# Mutations in an antibody Fv against a HicA family toxin

The target was a type II toxin-antitoxin system HicA family toxin from Chloroflexota.

Target sequence: MPRRYRPREVIRVLESMGWLQVRQESSHVTLQLPDGRNPVTVSLSRREVPPGTLSRIIRQAGLTSREFHRQALEIL

Starting Fv, numbered sequentially along each chain: VH: QVQLQQWGAGLLKPSETLSLTCAVYGGSLKDHFLSWIRQPPGKGLEWIGEIFEDNDAAYNPSLKSRVTMSVDTSKNQFSLKVSSVTAADTAVYFCARDNGDDGGADVWGKGTTVTVSS VL: QSVLTQPPSASGTPGQRVSISCSGSSSGLGVYGVWWYQQLPGTAPKLLIFNNNKRPSGVPDRFSGSKSGTSASLAISGLRSEDEADYYCAALEADSNTNVFGTGTKVTVL

Predicted complex (target, then binder):
Amino acid sequence: MPRRYRPREVIRVLESMGWLQVRQESSHVTLQLPDGRNPVTVSLSRREVPPGTLSRIIRQAGLTSREFHRQALEIL
Amino acid sequence: QVQLQQWGAGLLKPSETLSLTCAVYGGSLKDHFLSWIRQPPGKGLEWIGEIFEDNDAAYNPSLKSRVTMSVDTSKNQFSLKVSSVTAADTAVYFCARDNGDDGGADVWGKGTTVTVSS
Amino acid sequence: QSVLTQPPSASGTPGQRVSISCSGSSSGLGVYGVWWYQQLPGTAPKLLIFNNNKRPSGVPDRFSGSKSGTSASLAISGLRSEDEADYYCAALEADSNTNVFGTGTKVTVL
């Protein structure tokens, strides 16, 4: 049963895994690893992150869906 | 095990619209990226585009103006249209479903040969 | 659009190790991971490697991947006649946020 996430929840999960917020342009927050790899952009403009958008973020992060959701369960 | 079956017209005249459909059996299209890839005769693979169940789509920039994909979740199917075809669109067209756990297209259709007459 | 460049061919005898390179620009290979696909003659491609070096279930461990900077490599150890196929790298292109396949490598087993 897939959970829907708020934008700031997605950001919190990524930060717990080592991603750093590196800029924000309007409602778009960009995070990346310390070496600049695996950048992802999370829009704060929606109440919930759409399913396709979440799947793109997880893929860009180089994470498995299982890894992302397991970490979310742990910290949210 | 998950299988993809694909169908559509295999012979077209220039300026016509290519239309292909792919159905998912033994599994679901939900929670997966769904893609189309083509391979001209004797040449390499060219990614056409991908789509998610919520109609979030991305297309190869060189094809974007002529390509549309769609998803029908009630039929467990997704589709490709390529408008204004020319001989350059002659290829084998594959549909694919990603591994919903980690990305990468791990389930593929068998391919549909499309020939555009010159 | 970024190009992922592979050697057009590679060959080896049974039991040898064959490596296939994949080169790209920063936006092509420098930002995100690499995938590898095998295409046996007359068939659809099959996923061999995802996210640089991970194997799907059922892919033998004699297939391995690595990525450093803007270069990636697929290695086939213990080469077998059934490995004769075309091999493609693929990546998420950062500037367009779309996927791209490499130019392909035909592996021949002598």

All structures and binding changes described here were predicted by computation, and none was observed experimentally.

1. The first mutant carried light V31L in CDR-L1, where the valine rested against target P39 and shared a backbone hydrogen bond with target N38. It ranked better than the start and became the reference. Leucine kept both interactions, while light L92 gained packing on target R59 and light N97 a backbone hydrogen bond to target R56. The benefit may have been indirect, since the local contacts did not explain it.

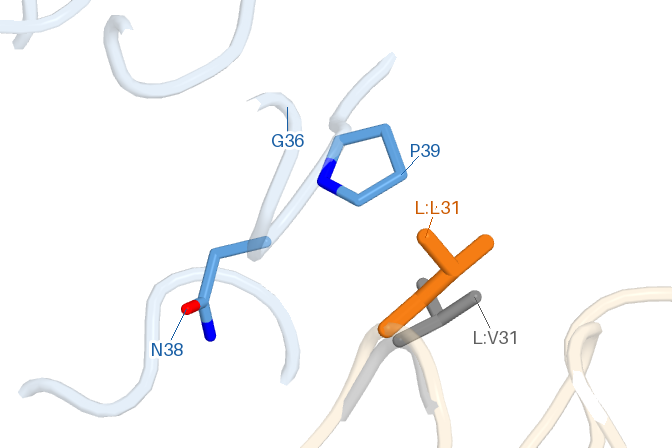
Light V31L beside target G36, N38 and P39, with the old side chain gray, the new one orange and target residues blue. Each close-up shows one of several predicted models, with close polar atoms joined by dashes; only those that persist from model to model count as bonds in the text.

2. Light Y32T changed the next CDR-L1 residue, a tyrosine that lay against target N38, P39 and Q60 and hydrogen-bonded to the P39 backbone. The mutant was predicted to bind far worse and was set aside. Threonine made no lasting contact with the target, probably because it was too short to span the loop and helix that the ring had bridged.

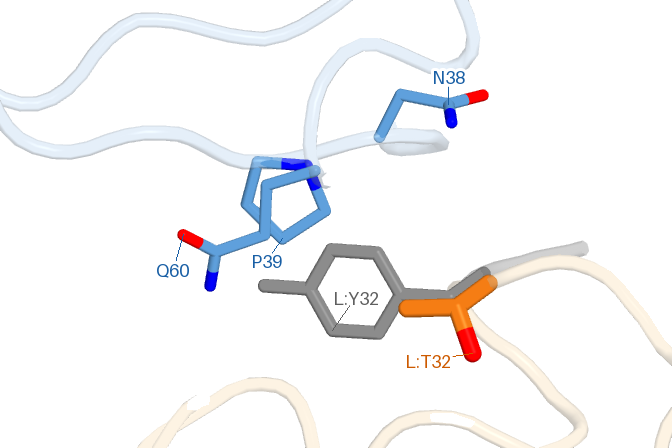
Light Y32T with target N38, P39 and Q60.

3. Heavy D31V + E50Q altered a CDR-H1 aspartate that touched target P2 and a CDR-H2 glutamate that formed salt bridges with target R56 and R59. The pair came out far behind in the prediction, leaving the reference unchanged. Valine only grazed P2, and glutamine held no steady contact. Loss of the charge facing the arginines was the likely cause, even though heavy D98 now paired with R59, but the two mutations were not separated.

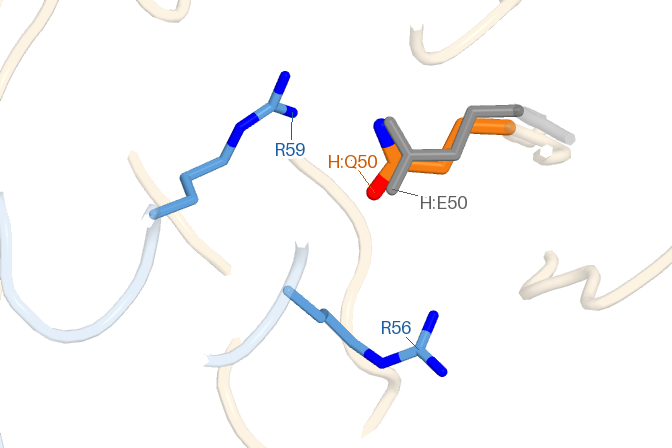
Heavy E50Q with target R56 and R59.

4. Heavy D54N + light L31Y replaced a CDR-H2 aspartate hydrogen-bonded to the backbone of target G52, along with the CDR-L1 leucine against target N38 and P39. This mutant ranked far worse and was dropped. No reliable bound structure emerged, so the loss could not be traced to a particular contact or to either mutation.

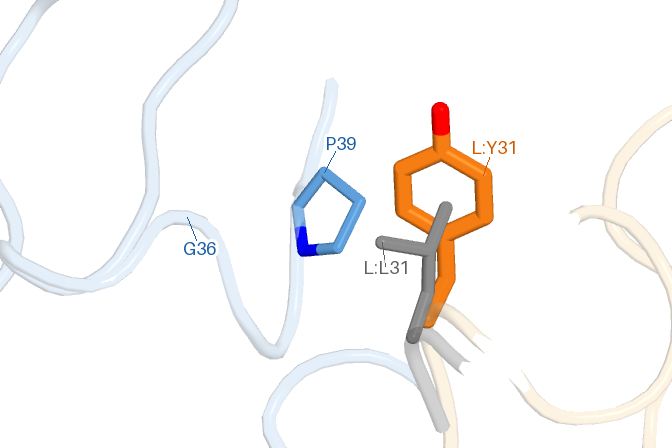
Light L31Y with target G36 and P39.

5. In heavy F52T + light L92K, the original CDR-H2 phenylalanine covered target P51, G52 and S55, and the CDR-L3 leucine leaned on target R59 and Q60. The combination was predicted to weaken binding greatly and was not kept. The mutant could not be placed on the target with confidence. Removing an aromatic surface and putting a positive charge near R59 were both plausible causes.

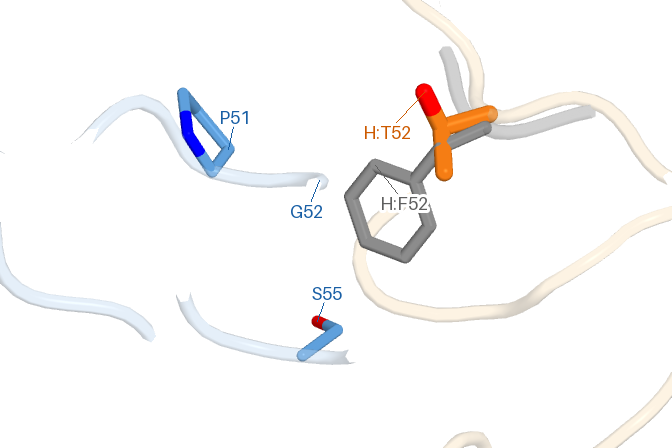
Heavy F52T laid onto the reference pose, with target P51, G52 and S55.

6. Light F50L + L92I changed a framework phenylalanine that just brushed target T64, and again the leucine against target R59 and Q60. The mutant ranked about level with the reference, which stayed in place. Light L50 had no steady contact, and light I92 retained Q60. Light W35 lost R59 and light N97 its hydrogen bond to Q60, while heavy D101 gained target T64 and S65, so losses and gains may have cancelled.

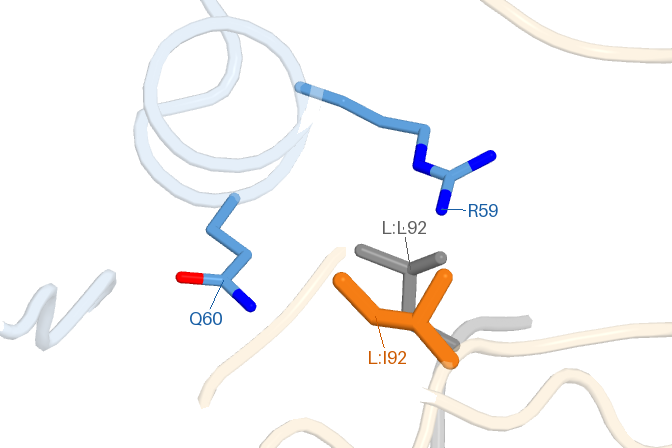
Light L92I with target R59 and Q60.

7. Heavy D56F replaced a CDR-H2 aspartate that touched target G52, hydrogen-bonded to the backbone of target T53 and formed a salt bridge with target R56. It came out far behind in the prediction and was discarded. Phenylalanine lay against G52 and R56, but this packing apparently could not make up for the lost polar interactions.

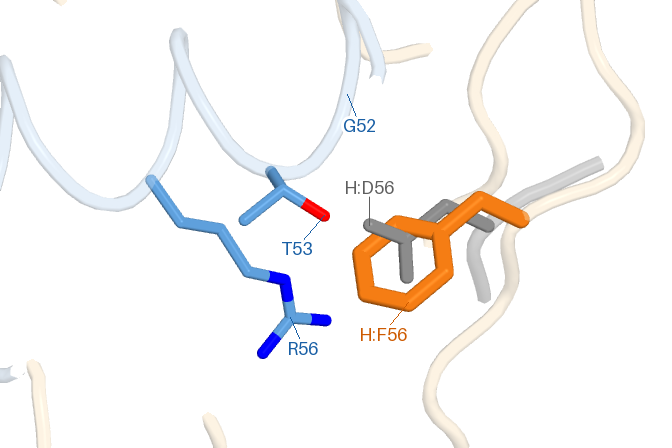
Heavy D56F with target G52, T53 and R56.

8. Heavy F52N exchanged the CDR-H2 ring over target P51, G52 and S55 for a small amide. Binding was predicted to be much weaker, and the reference stood. Asparagine reached only G52, and heavy D56 lost its contacts with target G52 and T53. A new backbone hydrogen bond between heavy G100 and target S65 did not compensate, suggesting that the start of this target helix needed a broad nonpolar partner.

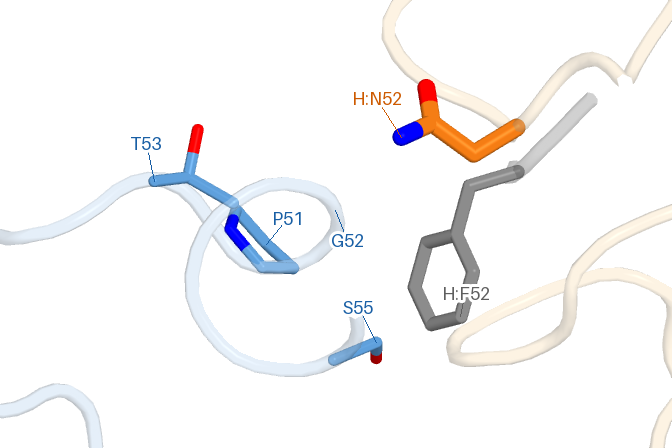
Heavy F52N with target P51, G52, T53 and S55.

9. Heavy D31W put tryptophan in CDR-H1, where aspartate had touched only target P2. The mutant was predicted to bind better and became the new reference. Tryptophan kept P2 and extended to target P51 and L54. Covering these nonpolar side chains probably outweighed the loss of a salt bridge between heavy D101 and target R66.

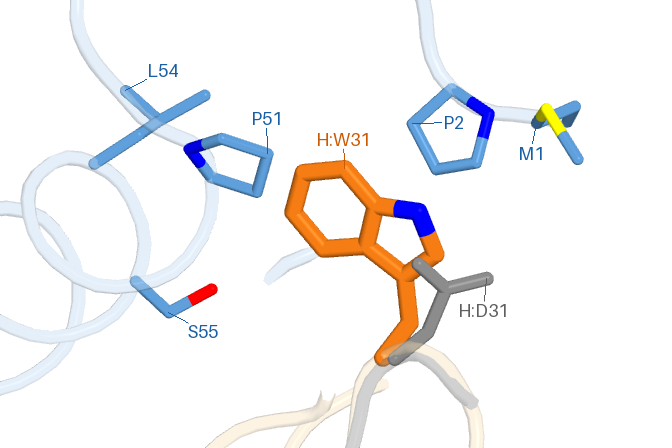
Heavy D31W with target M1, P2, P51, L54 and S55.

10. Heavy D56Y returned to the CDR-H2 aspartate, which in this reference touched target G52 and paired with the charge of target R56. It ranked worse and was not carried forward. Tyrosine lay against both residues and hydrogen-bonded to R56, and heavy D101 regained its salt bridge with target R66. The neutral hydroxyl seemed only a partial substitute for a carboxylate.

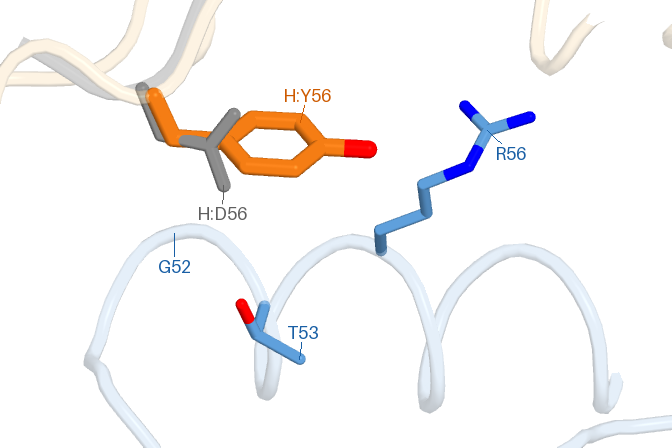
Heavy D56Y with target G52, T53 and R56.

11. Heavy F33V changed a CDR-H1 phenylalanine seated against target S55, R56 and R59. The mutation was predicted to weaken binding, so phenylalanine stayed. Valine scarcely reached S55 and R59, and the CDR-H2 contacts shifted, with heavy F52 trading target P51 for R56. The ring probably both covered the target helix and supported the neighboring binder loop.

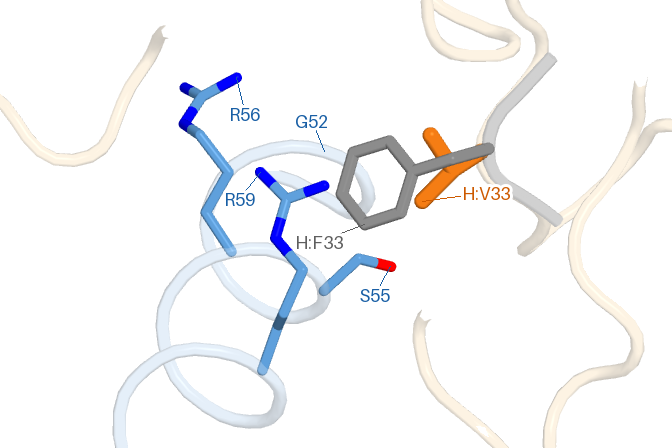
Heavy F33V with target G52, S55, R56 and R59.

12. Heavy D54R reversed the charge of the CDR-H2 aspartate that touched target P51 and hydrogen-bonded to the backbone of target G52. The mutant ranked far worse and was set aside. The Fv took up a different pose, in which the arginine had no stable target contact. Aspartate generally suits the exposed backbone amides at the start of a helix, and a long, positive side chain probably did not fit that role.

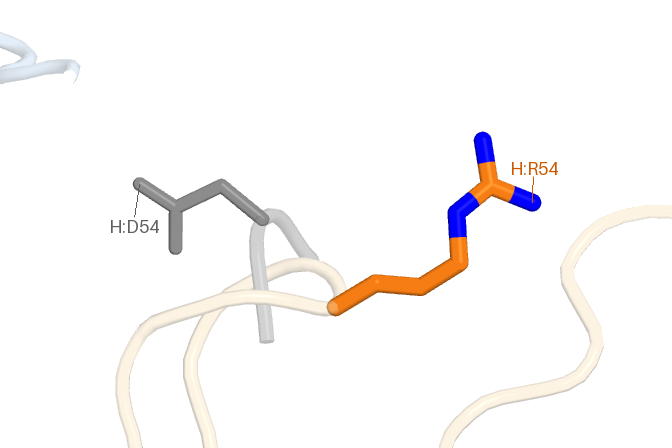
Heavy D54R, with the reference binder laid onto the mutant's pose.

13. Heavy E50V substituted valine for the CDR-H2 glutamate that bridged target R56 and R59. It was predicted to bind far worse, and the reference was retained. The modelled complex was too uncertain to show new contacts. Taken with the mutant containing heavy E50Q, the result suggested that these arginines needed a negative partner here.

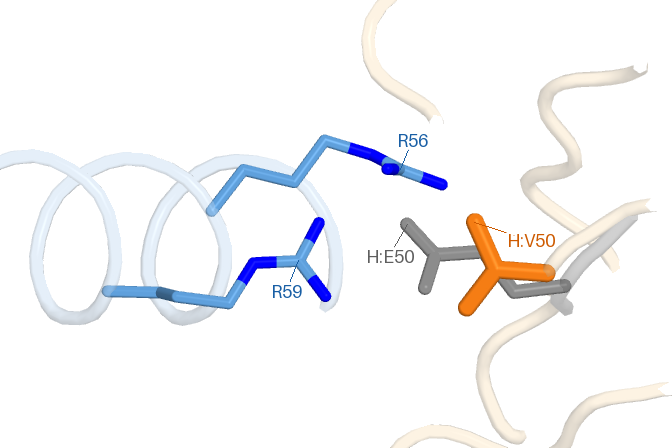
Heavy E50V laid onto the reference pose, with target R56 and R59.

14. Heavy D56S placed serine at the CDR-H2 site where aspartate met target G52 and R56. This mutant came out far behind in the prediction and was dropped. Serine hydrogen-bonded to R56, while heavy D54, light W35 and light N51 lost their packing on target P51, R59 and G62, respectively. Large and small replacements had all removed the salt bridge, which pointed to charge as the requirement.

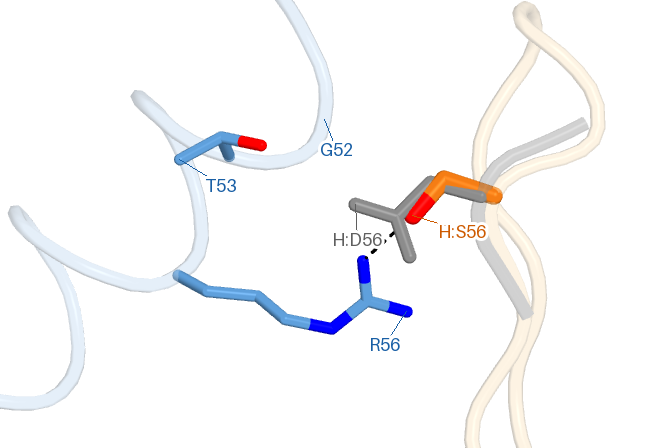
Heavy D56S with target G52, T53 and R56.

15. Heavy G100L + light N97E changed a CDR-H3 glycine that shared a backbone hydrogen bond with target S65, and a CDR-L3 asparagine that only skimmed target R56. The pair came out ahead in the prediction and became the reference. Leucine preserved the S65 bond and added packing on target S55 and R59, while glutamate made a backbone hydrogen bond to R56. The added nonpolar surface or the negative charge near the arginines could have helped, but neither mutation was tested alone.

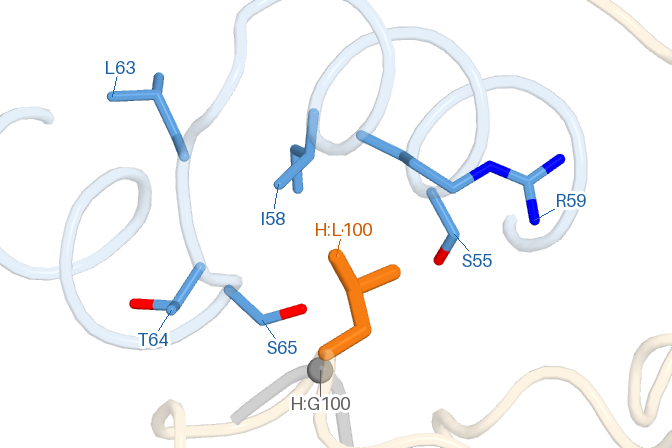
Heavy G100L with target S55, I58, R59, L63, T64 and S65.

The best design overall carried heavy D31W + G100L and light V31L + N97E. It was predicted to bind far better than the start, with a confidently modelled interface.

Final Fv: VH: QVQLQQWGAGLLKPSETLSLTCAVYGGSLKWHFLSWIRQPPGKGLEWIGEIFEDNDAAYNPSLKSRVTMSVDTSKNQFSLKVSSVTAADTAVYFCARDNLDDGGADVWGKGTTVTVSS VL: QSVLTQPPSASGTPGQRVSISCSGSSSGLGLYGVWWYQQLPGTAPKLLIFNNNKRPSGVPDRFSGSKSGTSASLAISGLRSEDEADYYCAALEADSETNVFGTGTKVTVL

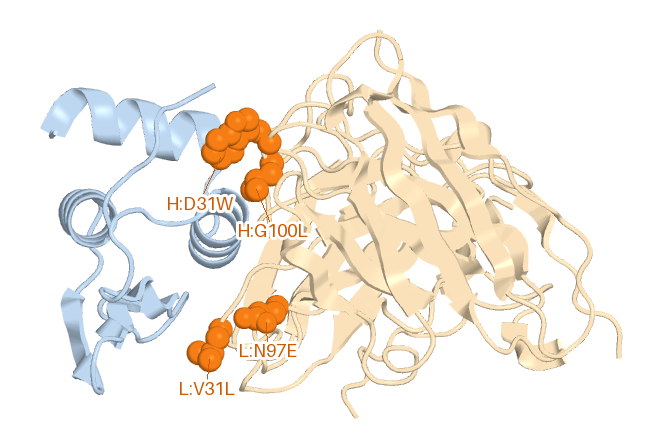
The whole final complex, with the target pale blue, the binder pale orange and side chains that differ from the start as orange spheres.

Against this target, the predictions favored acidic side chains facing the helix that runs from target P51 to Q60. Heavy E50 paired with target R56 and R59, heavy D56 with R56, and heavy D54 hydrogen-bonded to the backbone of target G52. They also favored large aromatic side chains around these charges: heavy F33 and F52 on the helix, heavy W31 on target P51 and L54, and light Y32 between target P39 and Q60.

Leucine was preferred to valine at light position 31, beside the target loop. Leucine at heavy position 100 and glutamate at light position 97 were favored as a pair, and conservative nonpolar mutations at light positions 50 and 92 were tolerated together. The changes to avoid, according to the predictions, were neutralizing or reversing those CDR-H2 acids and replacing heavy F33, heavy F52 or light Y32 with small side chains.